# Nanobody edits against an archaeal RelE/ParE family toxin

The target is an archaeal type II toxin-antitoxin system RelE/ParE family toxin: MTFTVTLASQPRKFIKKLSEPNLARVFKKLDALSSNPLPKGAKIVEGRREKTYRVRAGDIRILYTVFWEEKVVLISIIDRRPTAYR

The starting nanobody, numbered sequentially along its chain: QVQLVESGGGSVQAGGSLRLSCAASGSTSSIKTLGWFRQAPGKEREGVAALVPYDGSTYYANSVKGRFTVSLDNAKNTVYLQMNSLKPEDTALYYCAAVDEYLFGLAPERNYDYWGQGTQVTVSA

The two are predicted to dock like this:
């Protein structure tokens, strides 16, 4: 079963700011979602109008909605958690 | 701004192989997803294979998985479709397509902006 993963406006802008290693991490996750939109570790995000799931690529979180009939995964937000002290 | 030219089509017996080429020219650095489509007479155009050049991800229709391979030669700006173990039902006009958006998976034709004119593949029983 195959889904088309596509990016909304915010994610398209955000990925332009990522370093090459982080961009590769994100793309690996997006590719995995095209095969299975509900992988291990996907979590439901509360308080969104549409049913929204979240996966992580390191400290980057990826929020998305699945349109099951159209077989589309729409990436709505990609962002980074603030770095903790080291 | 992007031009696509397919070649390599022809006639072959069932079980044979063909390699299609799609040469890209123009603003090729903007291309983020490439696809191969086919249309048999009286049928809708369907996606066959796709490739994301940045990370080399590839996607295939179930009907061709294991028989067809898409690949890219960056130096020549040319994408290939290696078609092995060809069947009569693979007979179609084959199109190369491109878009300046990242698409992960086998996306429908409406997601692609640039198209070649097609190359005919005919597989006889």
């Amino acid at each position: 079963m195959t889904f088309t993963v596509t990016l909304a406006s915010q994610p398209r802008k955000f990925i332009k700011k990522l370093s090459e290693p982080n961009l590769a991490r994100v793309f690996k996750k997006l590719d995995a979602l095209s095969s299975n939109p509900l992988p291990k570790g996907a979590k439901i995000v509360e308080g969104r109008r549409e049913k929204t799931y979240r996966v992580r690529a390191g400290d980057i979180r990826i929020l998305y909605t699945v349109f099951w009939e159209e077989k589309v995964v729409l990436i709505s937000i990609i962002d980074r958690r603030p770095t903790a002290y080291r | 701004q992007v031009q696509l030219v397919e070649s390599g089509g022809g006639s072959v017996q069932a079980g044979g192989s063909l390699r299609l080429s799609c040469a890209a020219s123009g603003s090729t650095s903007s291309i983020k997803t490439l696809g191969w489509f086919r249309q048999a007479p009286g049928k809708e155009r369907e996606g066959v294979a796709a490739l994301v050049p940045y990370d080399g991800s590839t996607y295939y229709a179930n009907s061709v998985k294991g028989r067809f391979t898409v690949s890219l030669d960056n130096a020549k700006n040319t994408v290939y479709l290696q078609m092995n173990s060809l069947k009569p039902e693979d007979t179609a006009l084959y199109y190369c397509a491109a878009v300046d958006e990242y698409l992960f998976g086998l996306a429908p034709e409406r997601n692609y902006d640039y198209w070649g004119q097609g190359t005919q593949v005919t597989v006889s029983a």

All structures and binding effects described here are computational predictions, with no experimental measurement behind them.

## L106T

The CDR3 edit L106T is predicted to be strongly deleterious. Leucine only grazes target T2 and T4, yet with threonine the nanobody cannot be placed reliably. So little contact does not explain the loss; a polar, β-branched residue may disturb the loop's shape.

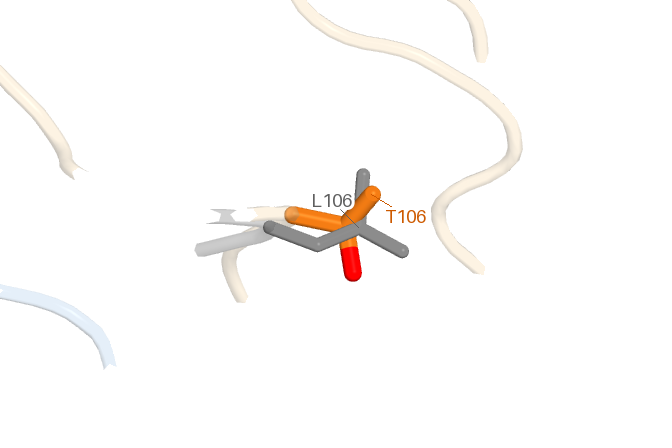
L106T overlaid on the parent's pose, with the old side chain gray and the new one orange; target residues, blue in these close-ups, are too distant to appear. Here and below, any dashes link polar atoms that lie close in one sampled model; the text follows the consensus of the predictions, so the two can differ.

## D113A

D113A, also in CDR3, is predicted to be strongly beneficial and becomes the parent sequence. Neither aspartate nor alanine touches the target consistently, but binder E101 now lies against target R12. The effect is probably indirect, perhaps through the way CDR3 settles.

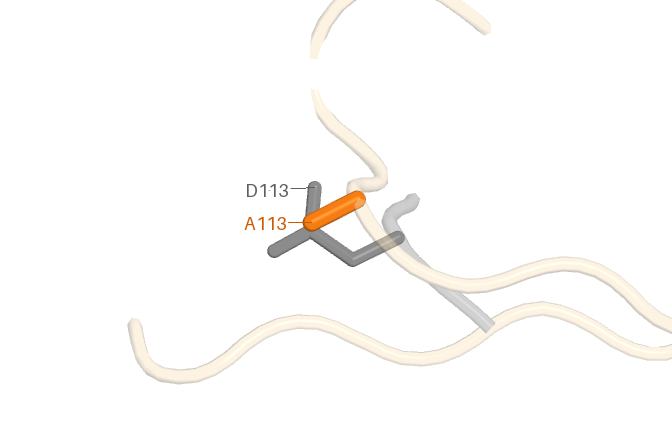
D113A, with no target residue near enough to draw.

## L106Y

Tyrosine at binder position 106 is predicted to be highly deleterious. In the current parent sequence, L106 makes a backbone hydrogen bond to target T4, whereas the variant has no dependable binding mode. A bulky, polar-tipped ring may be hard to accommodate while the backbone stays in place.

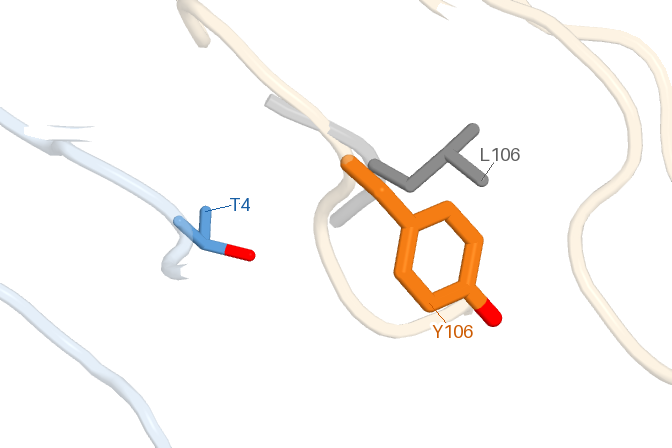
L106Y overlaid on the parent's pose, beside target T4.

## Y54F

In CDR2, Y54F is predicted to be severely deleterious. The tyrosine rests against target L23 and F27, and removing its hydroxyl leaves the complex uncertain. That group can reach target E20, as it does in the starting design, but the parent sequence lacks this hydrogen bond, so the explanation is tentative.

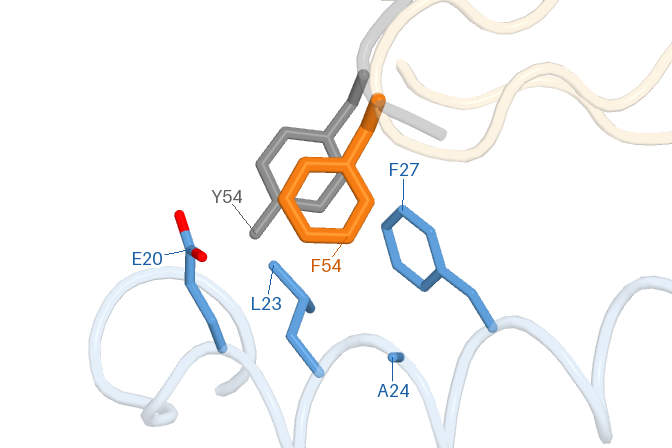
Y54F with target E20, L23, A24 and F27.

## F104V

A strongly deleterious effect is predicted for F104V in CDR3. F104 pairs its backbone with that of target V5, a strand residue, while making close contact with V5, F27, L30 and D31. With valine, no credible complex emerges. The short side chain probably cannot span the surface between strand and helix.

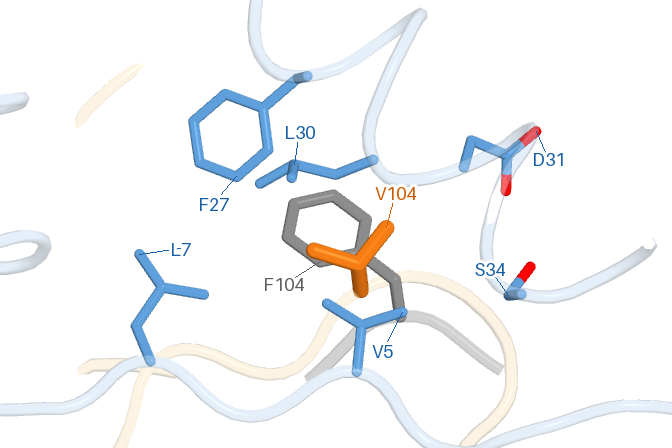
F104V with target V5, L7, F27, L30, D31 and S34.

## E109Y

E109Y in CDR3 is predicted to be deleterious. Neither residue engages the target persistently, but the contact between binder E101 and target R12 disappears, suggesting another indirect effect on the loop. Unlike D113A, this removal of a negative charge does not help, so net charge alone is a poor guide.

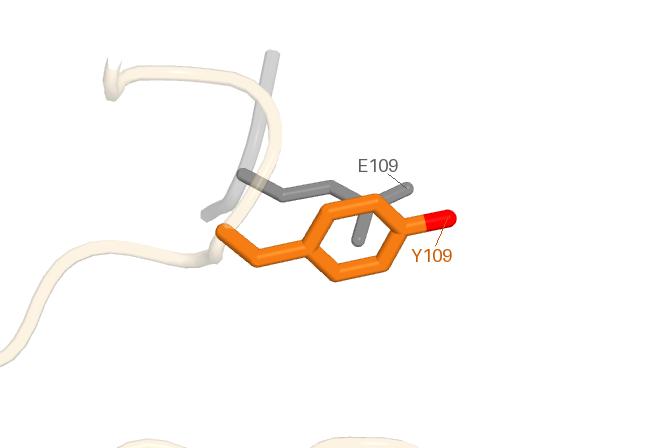
E109Y, with no target residue within drawing range.

## L106P

L106P is predicted to be neutral, and the parent sequence keeps leucine. Proline preserves the backbone hydrogen bond to target T4 and adds contact with T2. Set beside threonine and tyrosine, this suggests that the position suits a nonpolar, aliphatic residue that leaves the backbone interaction intact.

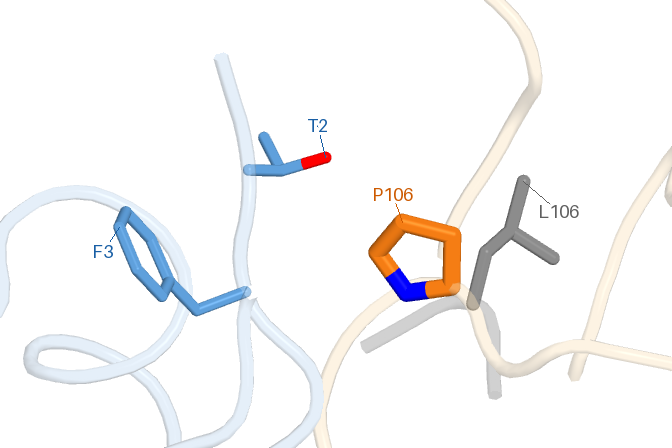
L106P with target T2 and F3.

## F104M

Methionine in place of binder F104 is predicted to be strongly deleterious. The parent's backbone pairing with target V5 and its contacts with F27, L30 and D31 give way to an unreliable model. Since both valine and the longer, flexible methionine fare badly, the site appears to need a broad, rigid ring as well as hydrophobicity.

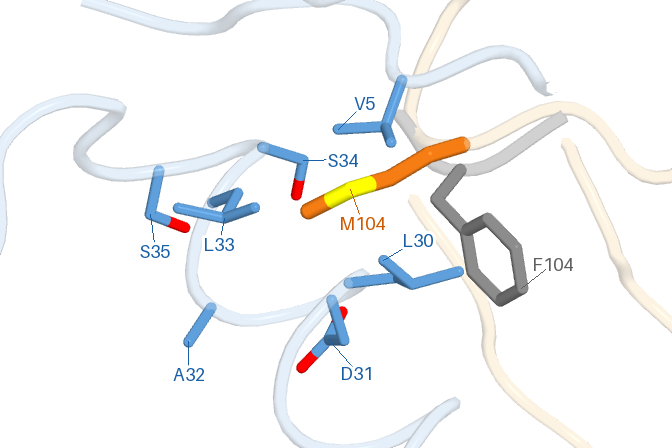
F104M overlaid on the parent's pose, with target V5, L30, D31 and neighboring residues.

## L103F

The CDR3 edit L103F is predicted to be beneficial and joins D113A in the parent sequence. Leucine only brushes target V5 and T6, while phenylalanine lies firmly against T4 and T6. These threonines project from the same face of the strand, and a flat ring plausibly covers their methyl groups more fully.

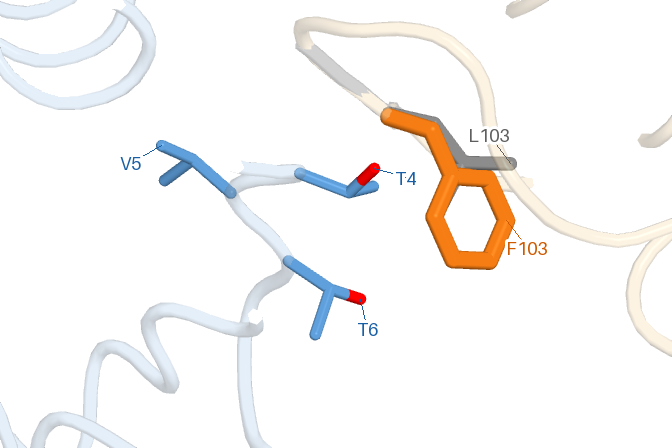
L103F with target T4, V5 and T6.

## Y102F

For Y102F in CDR3, the prediction is deleterious. Phenylalanine sits against target I15 and F27 just as tyrosine does, so the contacts do not account for the decline. The hydroxyl may help orient the loop or suit the solvent-facing edge of the site.

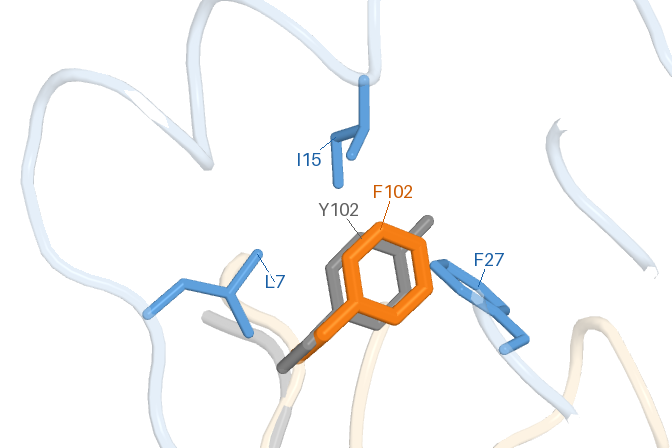
Y102F with target L7, I15 and F27.

## Y102L

Y102L is predicted to be strongly deleterious. Where tyrosine meets target I15 and F27, leucine yields no trustworthy arrangement of the two proteins. The penalty is steeper than with phenylalanine, which suggests that the ring supplies reach and shape that a smaller aliphatic side chain lacks.

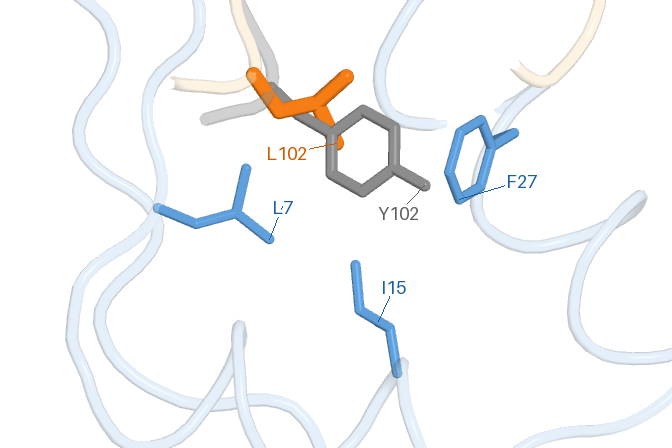
Y102L with target L7, I15 and F27.

## F103Q

Replacing binder F103 with glutamine is predicted to be highly deleterious. Glutamine still touches target T4 and exchanges packing against T6 for a hydrogen bond, while binder A107 gains contact with T4. An exposed hydrogen bond competes with water and may repay little of the lost nonpolar burial. Leucine, phenylalanine and glutamine together point to a preference for broad hydrophobic cover here.

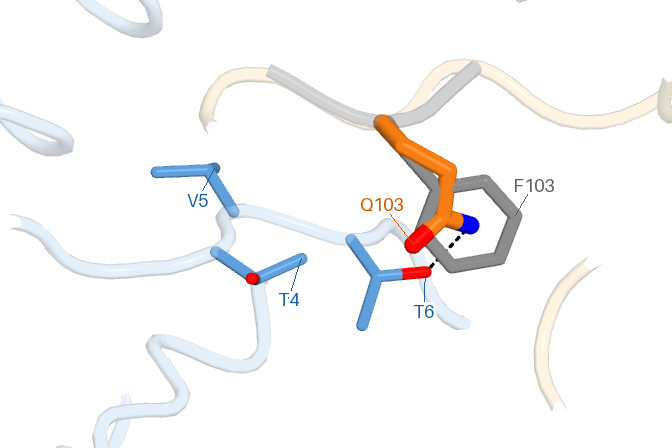
F103Q with target T4, V5 and T6.

## Y59F

Y59F in CDR2 is predicted to be strongly deleterious. Tyrosine hydrogen-bonds to target D31, whereas phenylalanine has no donor for the carboxylate and only skims D31 and S34. Binder Y54 gains a hydrogen bond and packing with target E20, but this does not compensate. The Y59 hydroxyl therefore looks like an important anchor.

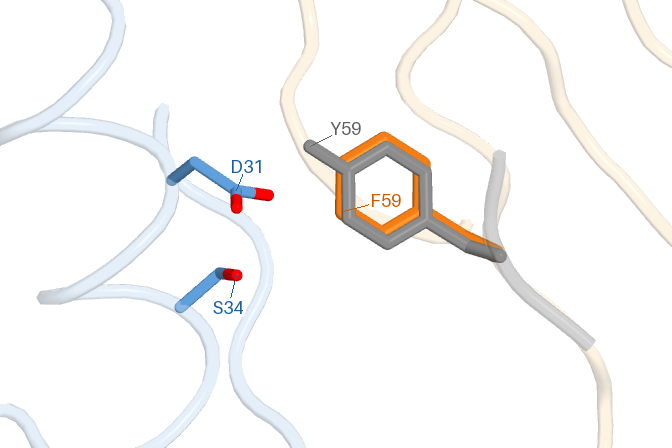
Y59F with target D31 and S34.

## D55T

A beneficial effect is predicted for D55T in CDR2, and it is carried into the parent sequence. Aspartate makes only glancing contact with target F27, while threonine settles against it. Binder Y54 also gains a hydrogen bond and close contact with target E20. A neutral, methyl-bearing side chain probably suits the aromatic surface better than a carboxylate, and may help position its neighbor.

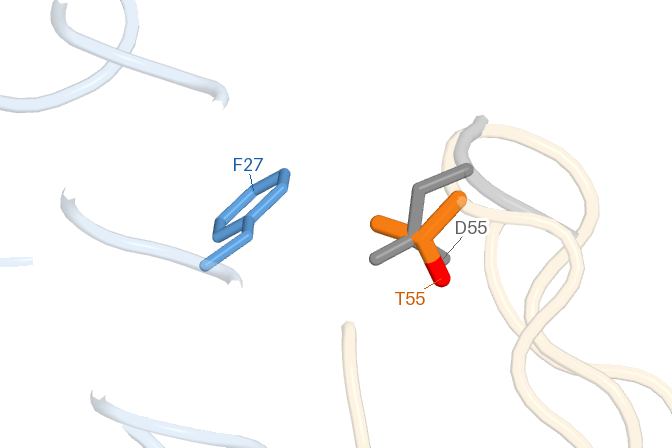
D55T with target F27.

## Y102I

Isoleucine at binder position 102 is predicted to be severely deleterious. It keeps contact with target F27 but no longer reaches I15. Binder E101 also loses target R12, and binder F103 loses target T4; a new hydrogen bond from binder S57 to target D31 does not offset this. As with leucine, the missing ring seems costly, and the wider changes suggest that Y102 supports the adjacent CDR3 residues.

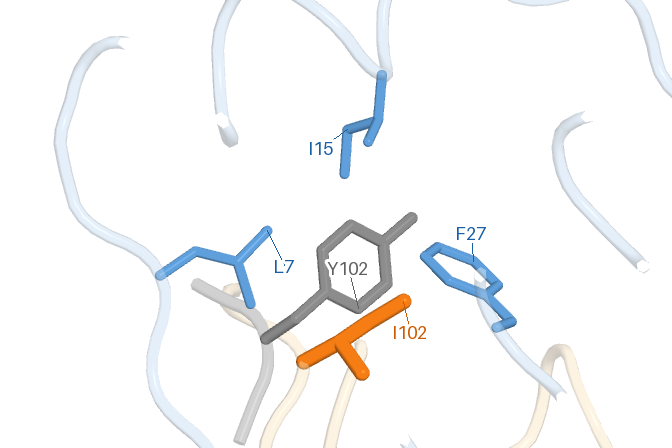
Y102I with target L7, I15 and F27.

## L34V

The nanobody's CDR1 edit L34V is predicted to be neutral and is not adopted. Neither side chain has a lasting contact with the target, consistent with a conservative change away from the interface.

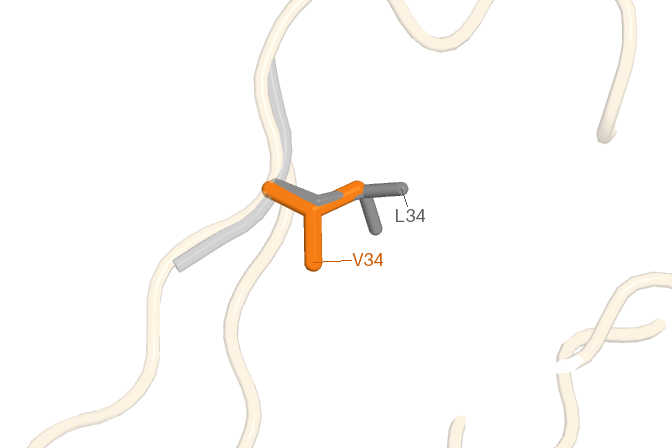
L34V, with no target residue close enough to show.

## Y54V

Y54V is predicted to be deleterious, so tyrosine stays. In the parent sequence, Y54 hydrogen-bonds to target E20 and lies against E20, L23 and F27; valine retains only F27. Both replacements at this position lack the hydroxyl, which supports a role for it. The contacts do not explain why valine costs less than phenylalanine, though the two edits are made in different parent sequences.

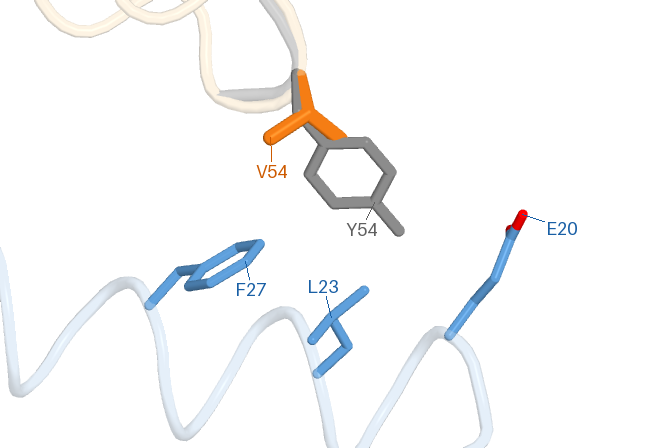
Y54V with target E20, L23 and F27.

## The resulting design

The best design carries D55T, L103F and D113A: QVQLVESGGGSVQAGGSLRLSCAASGSTSSIKTLGWFRQAPGKEREGVAALVPYTGSTYYANSVKGRFTVSLDNAKNTVYLQMNSLKPEDTALYYCAAVDEYFFGLAPERNYAYWGQGTQVTVSA

It is predicted to bind much better than the starting nanobody, and its interface is modelled with confidence.

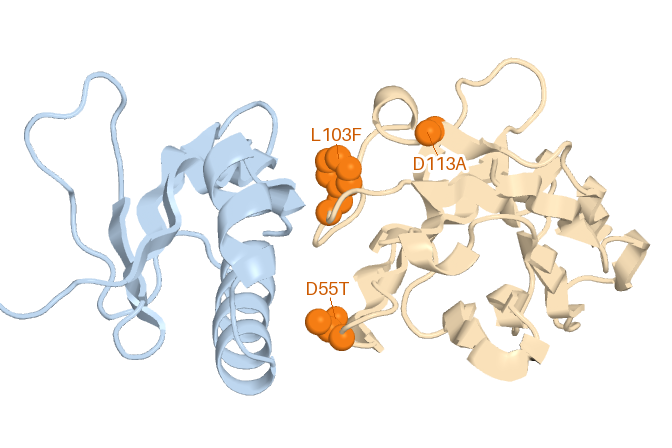
The whole final complex, with the target pale blue, the binder pale orange and the side chains that differ from the start as orange spheres.

## What this target wants from a binder

The predictions favor a binder that covers the hydrophobic surface around target F27 while gripping the neighboring strand at T4 to T6. In CDR3, that means phenylalanine at 104, pairing its backbone with target V5 and reaching F27, L30 and D31. Position 103 does best with phenylalanine across target T4 and T6, and position 102 with tyrosine against I15 and F27. At 106, leucine or proline maintains the backbone hydrogen bond to T4.

Polar partners are favored around this core. Binder Y54 and Y59 offer hydroxyls to target E20 and D31, and binder E101 forms a salt bridge with target R12 in the final model, although E101 itself is never edited. Threonine is preferred to aspartate at binder position 55, beside target F27. Outside the direct interface, alanine at 113 and glutamate at 109 are favored, probably for their effects on CDR3.

The predictions argue against aliphatic replacements for binder Y54, Y102 or F104, and against removing the hydroxyl from Y54, Y59 or Y102. They also disfavor threonine or tyrosine at 106, and trading the ring at 103 for glutamine, even though that brings a new hydrogen bond.